The binder covered a loop-rich surface of adenine phosphoribosyltransferase. On this surface, a loop bearing phenylalanine, proline and isoleucine offered nonpolar contact, as did scattered leucines and tyrosines, while glutamate, lysine and arginine made other parts strongly polar. All structures and binding effects described here were predicted by computation, and none was measured in an experiment.

Target sequence: MFKLDLKRFIRDIPDFPQKGIVFRDITPLLRNQEAFKEAIDRMCELVFDREFDLVVAPEARGFILGAAMAYKLGKGFVPVRKPGKLPYKTVYEEYQLEYGTEQLHIHEDAIEKGQKVLIVDDVLATGGTAEALIRLVKKLGGEVVSLAFLVELSYLEPRKRLEGYDVKTLIVY

Starting binder sequence: SKEEQLAKLKLKMELIVIEALYDKKNQRDSNEPGGGLTPAQRAKYSSIFDKATAAYEKRKAEILQ

Predicted structure:
């Protein structure tokens, strides 16, 4: 089978939002039939040797990858959202931006104690969101067996915040 | 050295801006189909970008003096 160079499907937008910053846009990968299929297949391969019950992913781009992986692997899917977006009872965790905090919410009954969880998101940048997702899973009594990301911005050293966890990434910058 | 200080300063600015940038995009997507960011949310992210850039430029000038 002939594998695509998936990095070629990531659009680099230089000087956005500020001079000297490069934004990595994944939408060309998502819209391309072959690239999207291969990305999902290869992300599933990264976690093939792990046993888990649920995929947990944050909105909105994490839903795309996480739901596709959960379907392919035959697992349940659990959404994590910004405040006010999940009706019914939720618990939350905070993560820090430099000049403020943000919250991520999950349904209080989304994970049963002892369930094993794969966390999925599109981009591992600073690790802040990933840390909050880990705390959220643990708050409900779940066990994080791995984290999988389509893109890693390794020069931001996000893995330092995730020591002790199995972190899988597909496209590395 | 000045080169090392400038490199670390730039990385600090990049961390702040990139983290806020991806959060901004997630917030915009979260607000759909409701029309994207609210004015308050837009102002929040713009403020983060502006403060990070201003702090970077101020400290850069001090290092180069």
């Amino acid at each position: 089978m002939f594998k695509l160079d998936l990095k070629r499907f990531i659009r680099d937008i230089p000087d956005f939002p500020q001079k000297g910053i490069v934004f990595r846009d994944i939408t060309p990968l998502l819209r391309n039939q072959e690239a999207f299929k291969e990305a999902i297949d290869r992300m599933c391969e990264l976690v093939f040797d792990r046993e888990f019950d649920l995929v947990v992913a944050p909105e909105a781009r994490g839903f795309i990858l996480g739901a596709a992986m959960a379907y392919k692997l035959g697992k349940g899917f659990v959404p994590v959202r910004k405040p006010g977006k999940l009706p019914y009872k939720t618990v939350y965790e905070e993560y820090q931006l430099e000049y403020g905090t943000e919250q991520l919410h999950i349904h209080e009954d989304a994970i049963e104690k002892g369930q094993k969880v794969l966390i999925v998101d599109d981009v591992l940048a600073t690790g802040g969101t990933a840390e909050a997702l880990i705390r959220l899973v643990k708050k409900l009594g779940g066990e994080v067996v791995s984290l999988a990301f389509l893109v890693e911005l390794s020069y931001l050293e996000p893995r330092k915040r995730l020591e002790g966890y199995d972190v899988k990434t597909l496209i590395v910058y | 050295s000045k080169e090392e200080q400038l490199a670390k300063l730039k990385l600090k600015m990049e961390l702040i801006v990139i983290e806020a940038l991806y959060d901004k995009k997630n917030q915009r997507d979260s607000n759909e189909p409701g029309g994207g960011l609210t004015p308050a949310q837009r102002a929040k992210y713009s403020s983060i970008f502006d403060k990070a850039t201003a702090a970077y430029e101020k400290r850069k000038a001090e290092i180069l003096q």

The 65-residue minibinder met the target mainly through its first helix, with further contacts from a loop and its second helix. Each mutant was made from, and compared with, the best design so far, called the baseline.

## Mutant 1: L15 and K25

L15->K + K25->E strengthened the modelled interaction and became the baseline. In the first helix, K15 kept leucine's contact with target L156 and also reached E98 and T126. Binder E25 stayed against target F23 and added a hydrogen bond to R61 involving the backbone. Both new charges plausibly suited their neighbours, but neither mutation was tested alone.

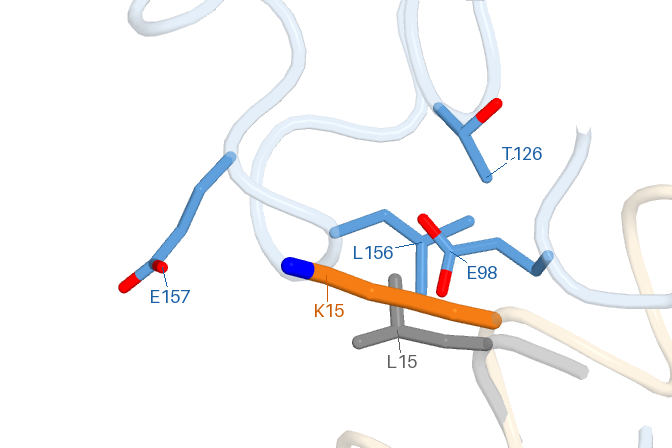
L15->K beside target E98, T126, L156 and E157, with the old side chain gray, the new one orange and target residues blue. These views use one predicted model apiece and draw its polar contacts as dashes; a bond that most other predictions lack is treated as absent in the text.

## Mutant 2: K24

With K24->M, the modelled interaction grew stronger, and the mutation was carried forward. The first-helix lysine had made no lasting target contact, whereas methionine grazed target F16. Binder E25 also met F16, though it lost its bond to target R61. An uncharged side chain may have been a better neighbour for the aromatic ring.

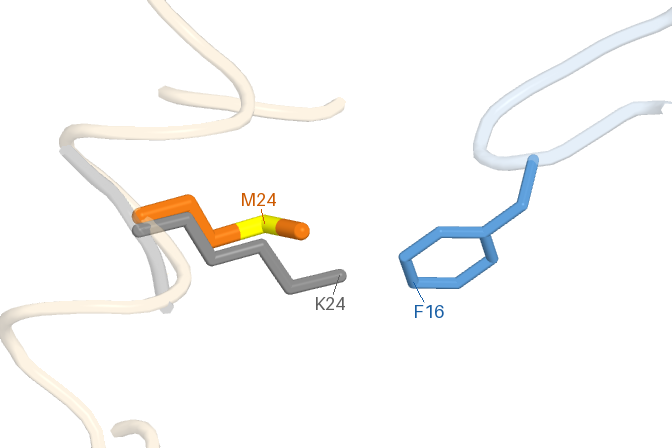
K24->M beside target F16.

## Mutant 3: L21

L21->E weakened the modelled interaction and was discarded. Leucine had rested against target F16, P17 and F23, and glutamate touched the same residues. The likely cost was chemical, since a carboxylate in this nonpolar patch would give up water without finding a compensating partner.

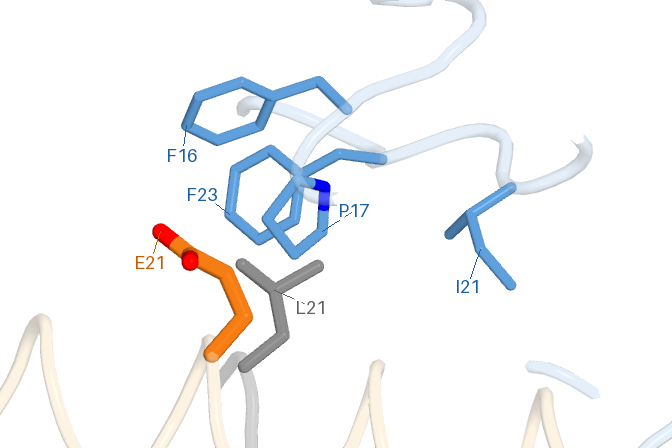
L21->E with target F16, P17, I21 and F23.

## Mutant 4: Q27

The modelled interaction was weaker after Q27->Y, so the baseline stood. At the end of the first helix, tyrosine leaned on target K82, which glutamine had only brushed. Binder N26, however, lost its hydrogen bond to the backbone of target R61, a loss that may have outweighed new polar contacts from the binder's loop.

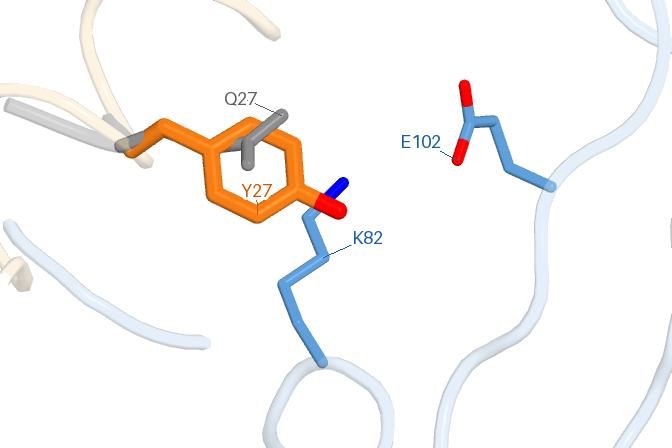
Q27->Y near target K82 and E102.

## Mutant 5: R28

R28->F gave a weaker modelled interaction and was set aside. This loop residue exchanged a glancing contact with target F16 for a fuller one with A60. Binder E25 left target F16, and binder T53 lost a hydrogen bond to target Q18, suggesting that the ring was accommodated at a cost elsewhere.

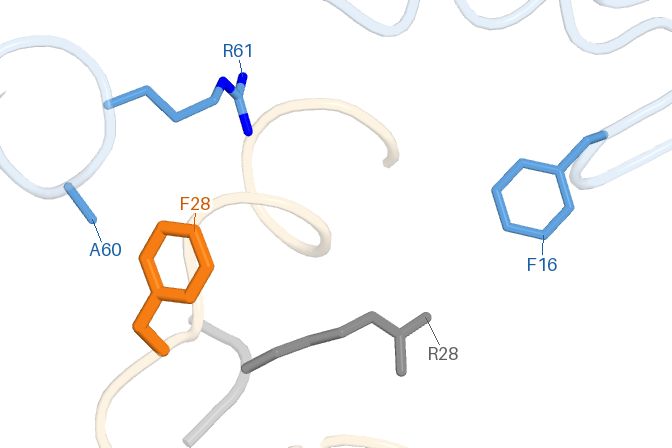
R28->F with target F16, A60 and R61.

## Mutant 6: E14 and N26

Together, E14->A + N26->H weakened the modelled interaction, and neither was kept. Alanine retained only the L156 part of glutamate's light contact with target I21, Y155 and L156. Asparagine had hydrogen-bonded to target R61 and the backbone of A60 and R61; histidine bonded to D122 and the backbone of E59 and A60. The original network may have fitted better, although the effect of N26->H was not isolated.

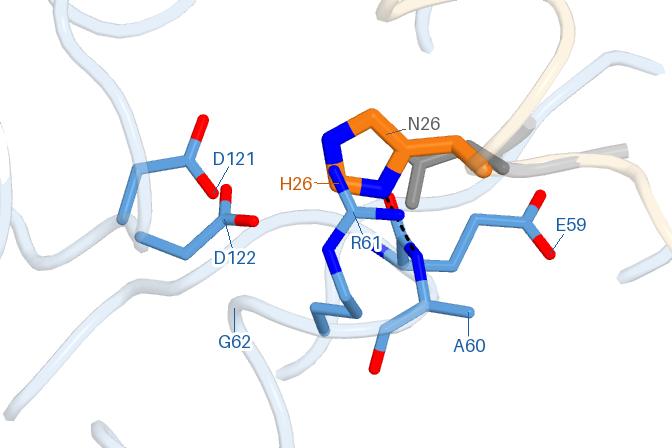
N26->H among target E59, A60, R61 and D122.

## Mutant 7: L21 and I48

L21->M + I48->T left the modelled interaction weaker than the baseline's. Methionine kept leucine's nonpolar partners and added target I21, while threonine in the second helix still touched target Y99. Binder K15 and E19 lost contacts around target E98 and Y99. Either methionine's flexibility or threonine's smaller, more polar surface could have been responsible.

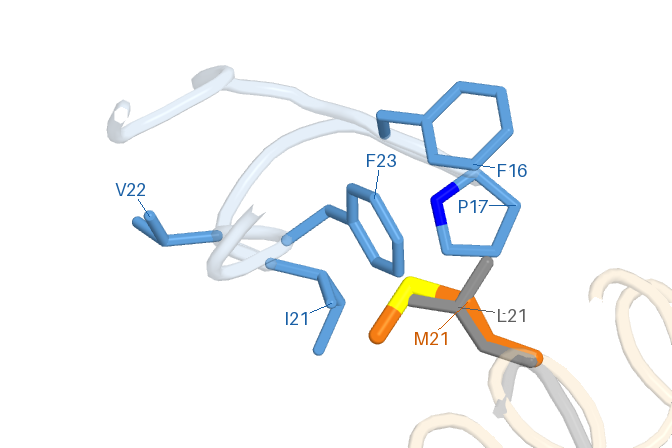
L21->M with target F16, P17, I21 and F23.

## Mutant 8: M13 and E19

A weaker modelled interaction followed M13->T + E19->I, and the pair was dropped. Threonine lost methionine's faint contact with target Q18 and I21. Isoleucine still lay against target L97, E98, Y99 and T126, but could not reproduce glutamate's hydrogen bonds to T126 and the E98 backbone. That loss was a plausible cause, though inseparable from the change at position 13.

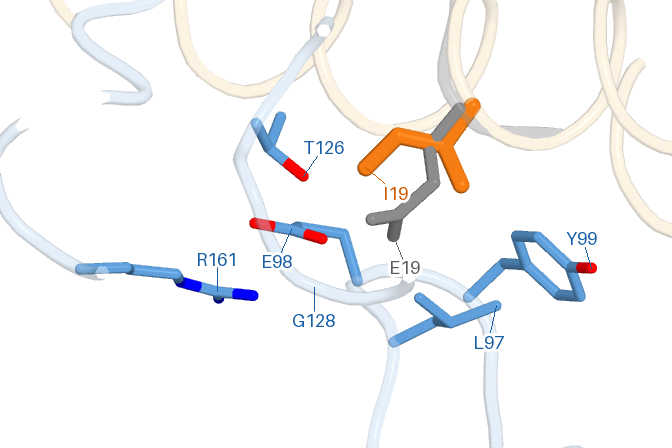
E19->I among target L97, E98, Y99 and T126.

## Mutant 9: I16 and V17

I16->K + V17->L made the modelled interaction far weaker, and the baseline remained. Lysine formed a salt bridge with target E98 but gave up isoleucine's contact with Y99. Leucine kept target I21 while trading P17 for Q18. Binder L11 and K15 also lost contacts, so the longer side chains may together have unseated this stretch of the first helix.

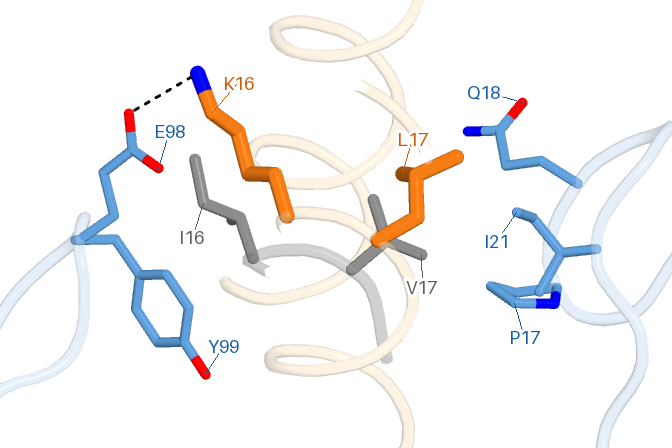
I16->K + V17->L with target P17, Q18, I21, E98 and Y99.

## Mutant 10: M13

M13->W made the modelled interaction stronger and joined the baseline. Methionine had only skimmed target Q18 and I21, whereas tryptophan settled against G20 and I21. Its broad ring probably suited the exposed backbone at the glycine. Further along the first helix, binder M24 made fuller contact with target F16, and binder E25 left F16 but regained its bond to target R61.

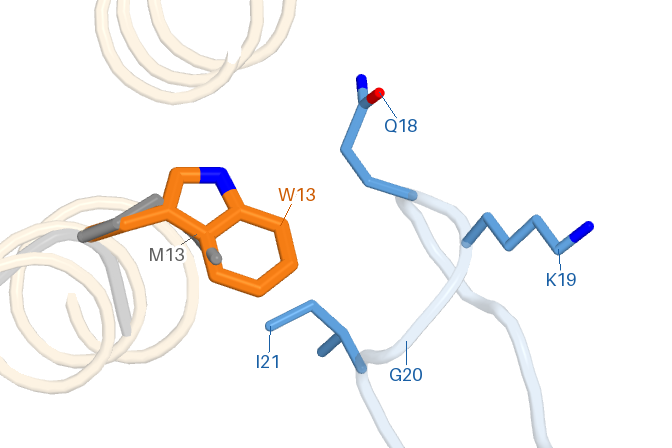
M13->W beside target Q18, K19, G20 and I21.

## Mutant 11: Y22

The modelled interaction weakened with Y22->D, which was not retained. Tyrosine had reached from the first helix to target F23, V123 and L153 and hydrogen-bonded to the backbone of R24. Aspartate replaced all this with a salt bridge to target R61, close to the like charge of D122. Lost packing and repulsion probably outweighed the new ion pair.

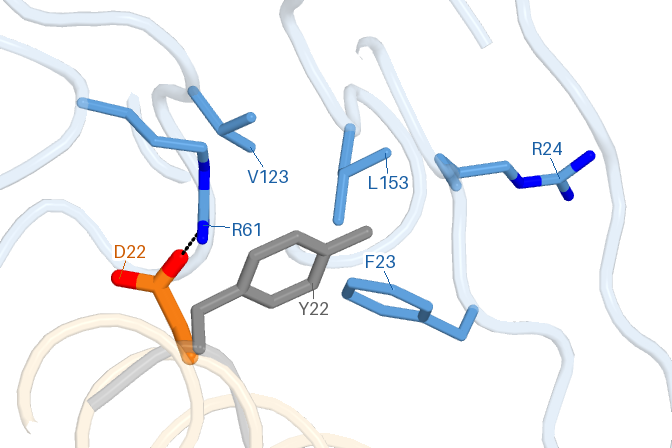
Y22->D with target F23, R24, R61, V123 and L153.

## Mutant 12: L9

L9->A left the modelled interaction essentially unchanged, and the baseline kept leucine. Neither side chain made a persistent target contact, consistent with this early first-helix position lying outside the interface.

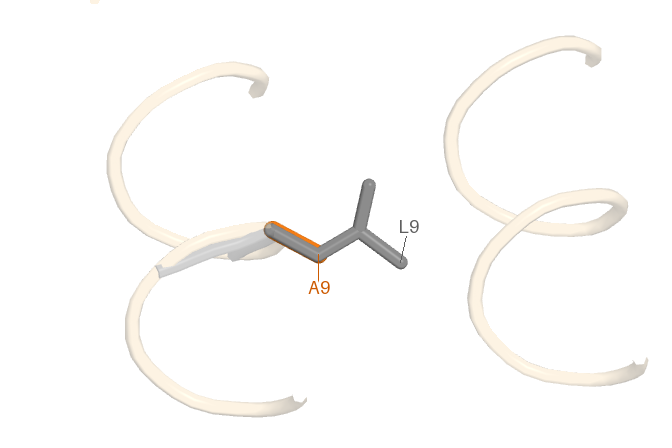
L9->A, with no target residue close enough to be drawn.

## Mutant 13: E14

After E14->Q, the modelled interaction was about as strong as before, so glutamate stayed. Both residues only brushed target I21, Y155 and L156. The negative charge apparently mattered little at this margin of the interface.

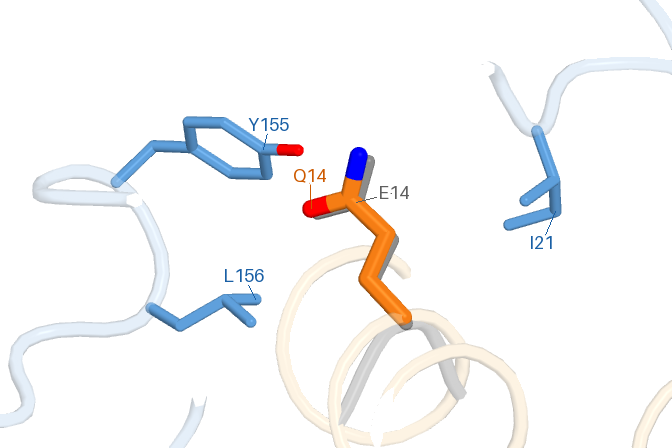
E14->Q near target I21, Y155 and L156.

## Mutant 14: P33 and A54

P33->D + A54->E made no appreciable difference to the modelled interaction and was not adopted. Neither the loop position nor the second-helix position engaged the target, before or after. Contacts shifted elsewhere, with binder D29 gaining a salt bridge to target R61 and binder I16 leaving target Y99, perhaps with offsetting effects.

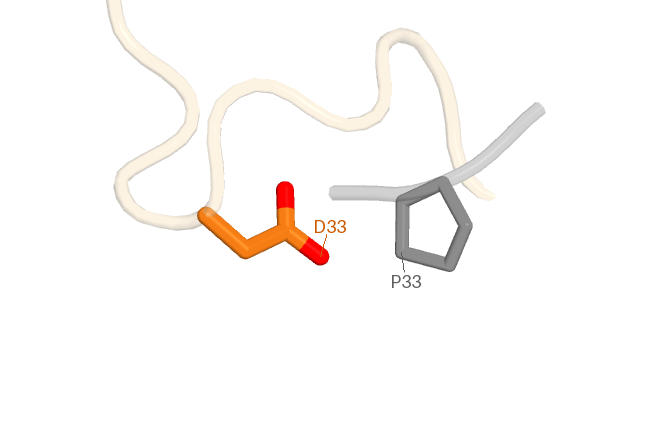
P33->D, with the old binder laid onto the new pose and no target residue near enough to be drawn.

## Mutant 15: I18

I18->F produced a weaker modelled interaction, and isoleucine was retained. Phenylalanine preserved contact with target I21, Y155 and L156 and extended to L153. Binder Y22, a helical turn away, lost its own contact with L153, suggesting that the larger ring competed with its neighbour for space.

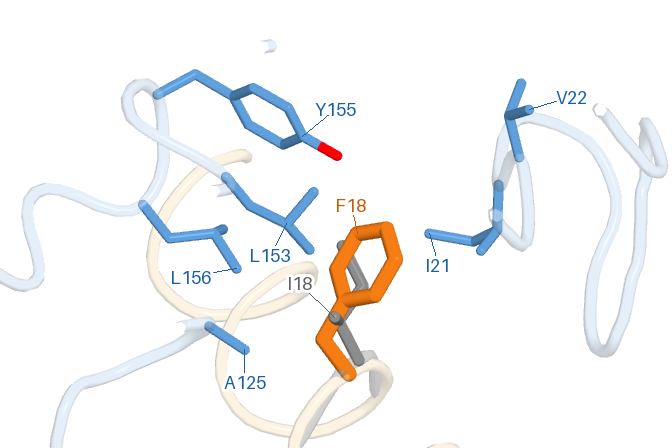
I18->F among target I21, L153, Y155 and L156.

## Mutant 16: E25

With E25->P, the modelled interaction became weaker, leaving the baseline in place. Proline lost glutamate's contact with target F23 and its hydrogen bond to R61. Binder M24 also left target F16, and binder N26 lost bonds to target A60 and R61. Lacking a backbone amide hydrogen, proline probably distorted the end of the first helix.

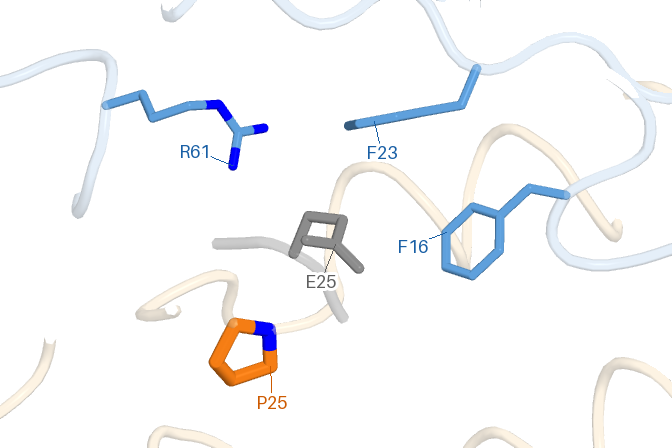
E25->P near target F16, F23 and R61.

## Mutant 17: F49

F49->Q weakened the modelled interaction and was rejected. Glutamine still reached target P17 and Q18 from the second helix, but its polar amide was probably a poorer partner for proline than an aromatic ring. Binder I16 and M24 also lost their respective contacts with target Y99 and F16.

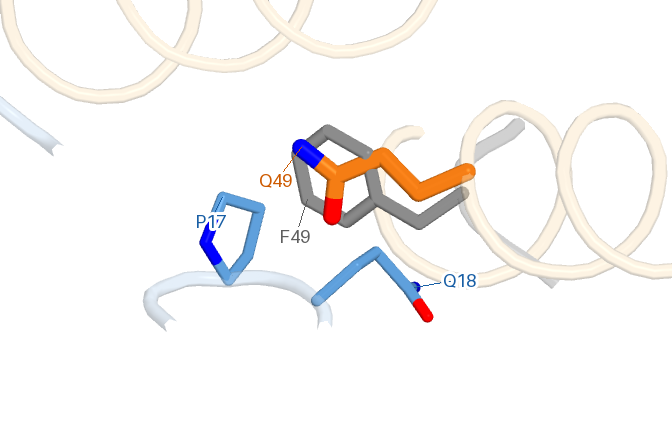
F49->Q beside target P17 and Q18.

## The final design

The best design carried M13->W + L15->K + K24->M + K25->E, and its modelled interaction was far stronger than that of the starting binder. Its interface was predicted with confidence.

Final binder sequence: SKEEQLAKLKLKWEKIVIEALYDMENQRDSNEPGGGLTPAQRAKYSSIFDKATAAYEKRKAEILQ

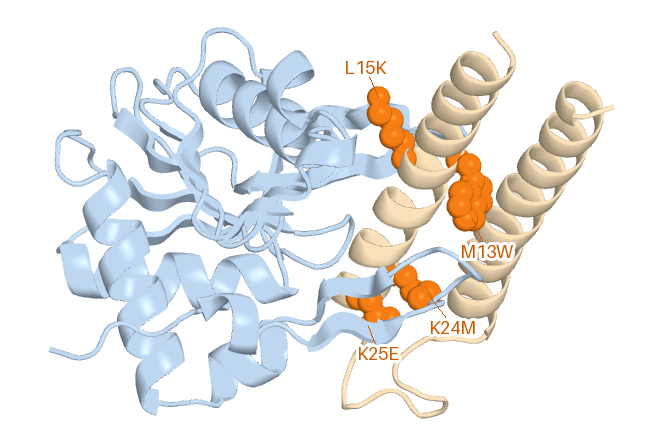
The whole final complex, with the target pale blue, the binder pale orange and side chains that differ from the start as orange spheres.

## What the predictions favored

The predictions favored nonpolar cover for the target's stretch from F16 to F23, supplied by binder W13, V17, L21, M24 and F49. Binder I18 and Y22 linked that patch to target V123, L153, Y155 and L156, with a compact branched side chain preferred at 18 and an aromatic one able to hydrogen-bond at 22.

The target's polar regions were best matched, in the models, by binder K15 and E19 near target T126, and by binder E25 and N26 near target R61. Aliphatic binder residues I16 and I48 covered target Y99. Support for these choices, and for V17, came mostly from paired mutations and was less specific. Binder D23 and K44 formed salt bridges with target K82 and E102, respectively, but were never varied.

The predictions disfavored negative charge at binder positions 21 and 22, a polar amide at 49, aromatic bulk at 18, 27 and 28, and proline at 25. Gaining a salt bridge while giving up nonpolar contact did not pay in the mutants at 22 or at 16 and 17. Positions 9, 33 and 54 tolerated the substitutions tried, and position 14 accepted glutamine.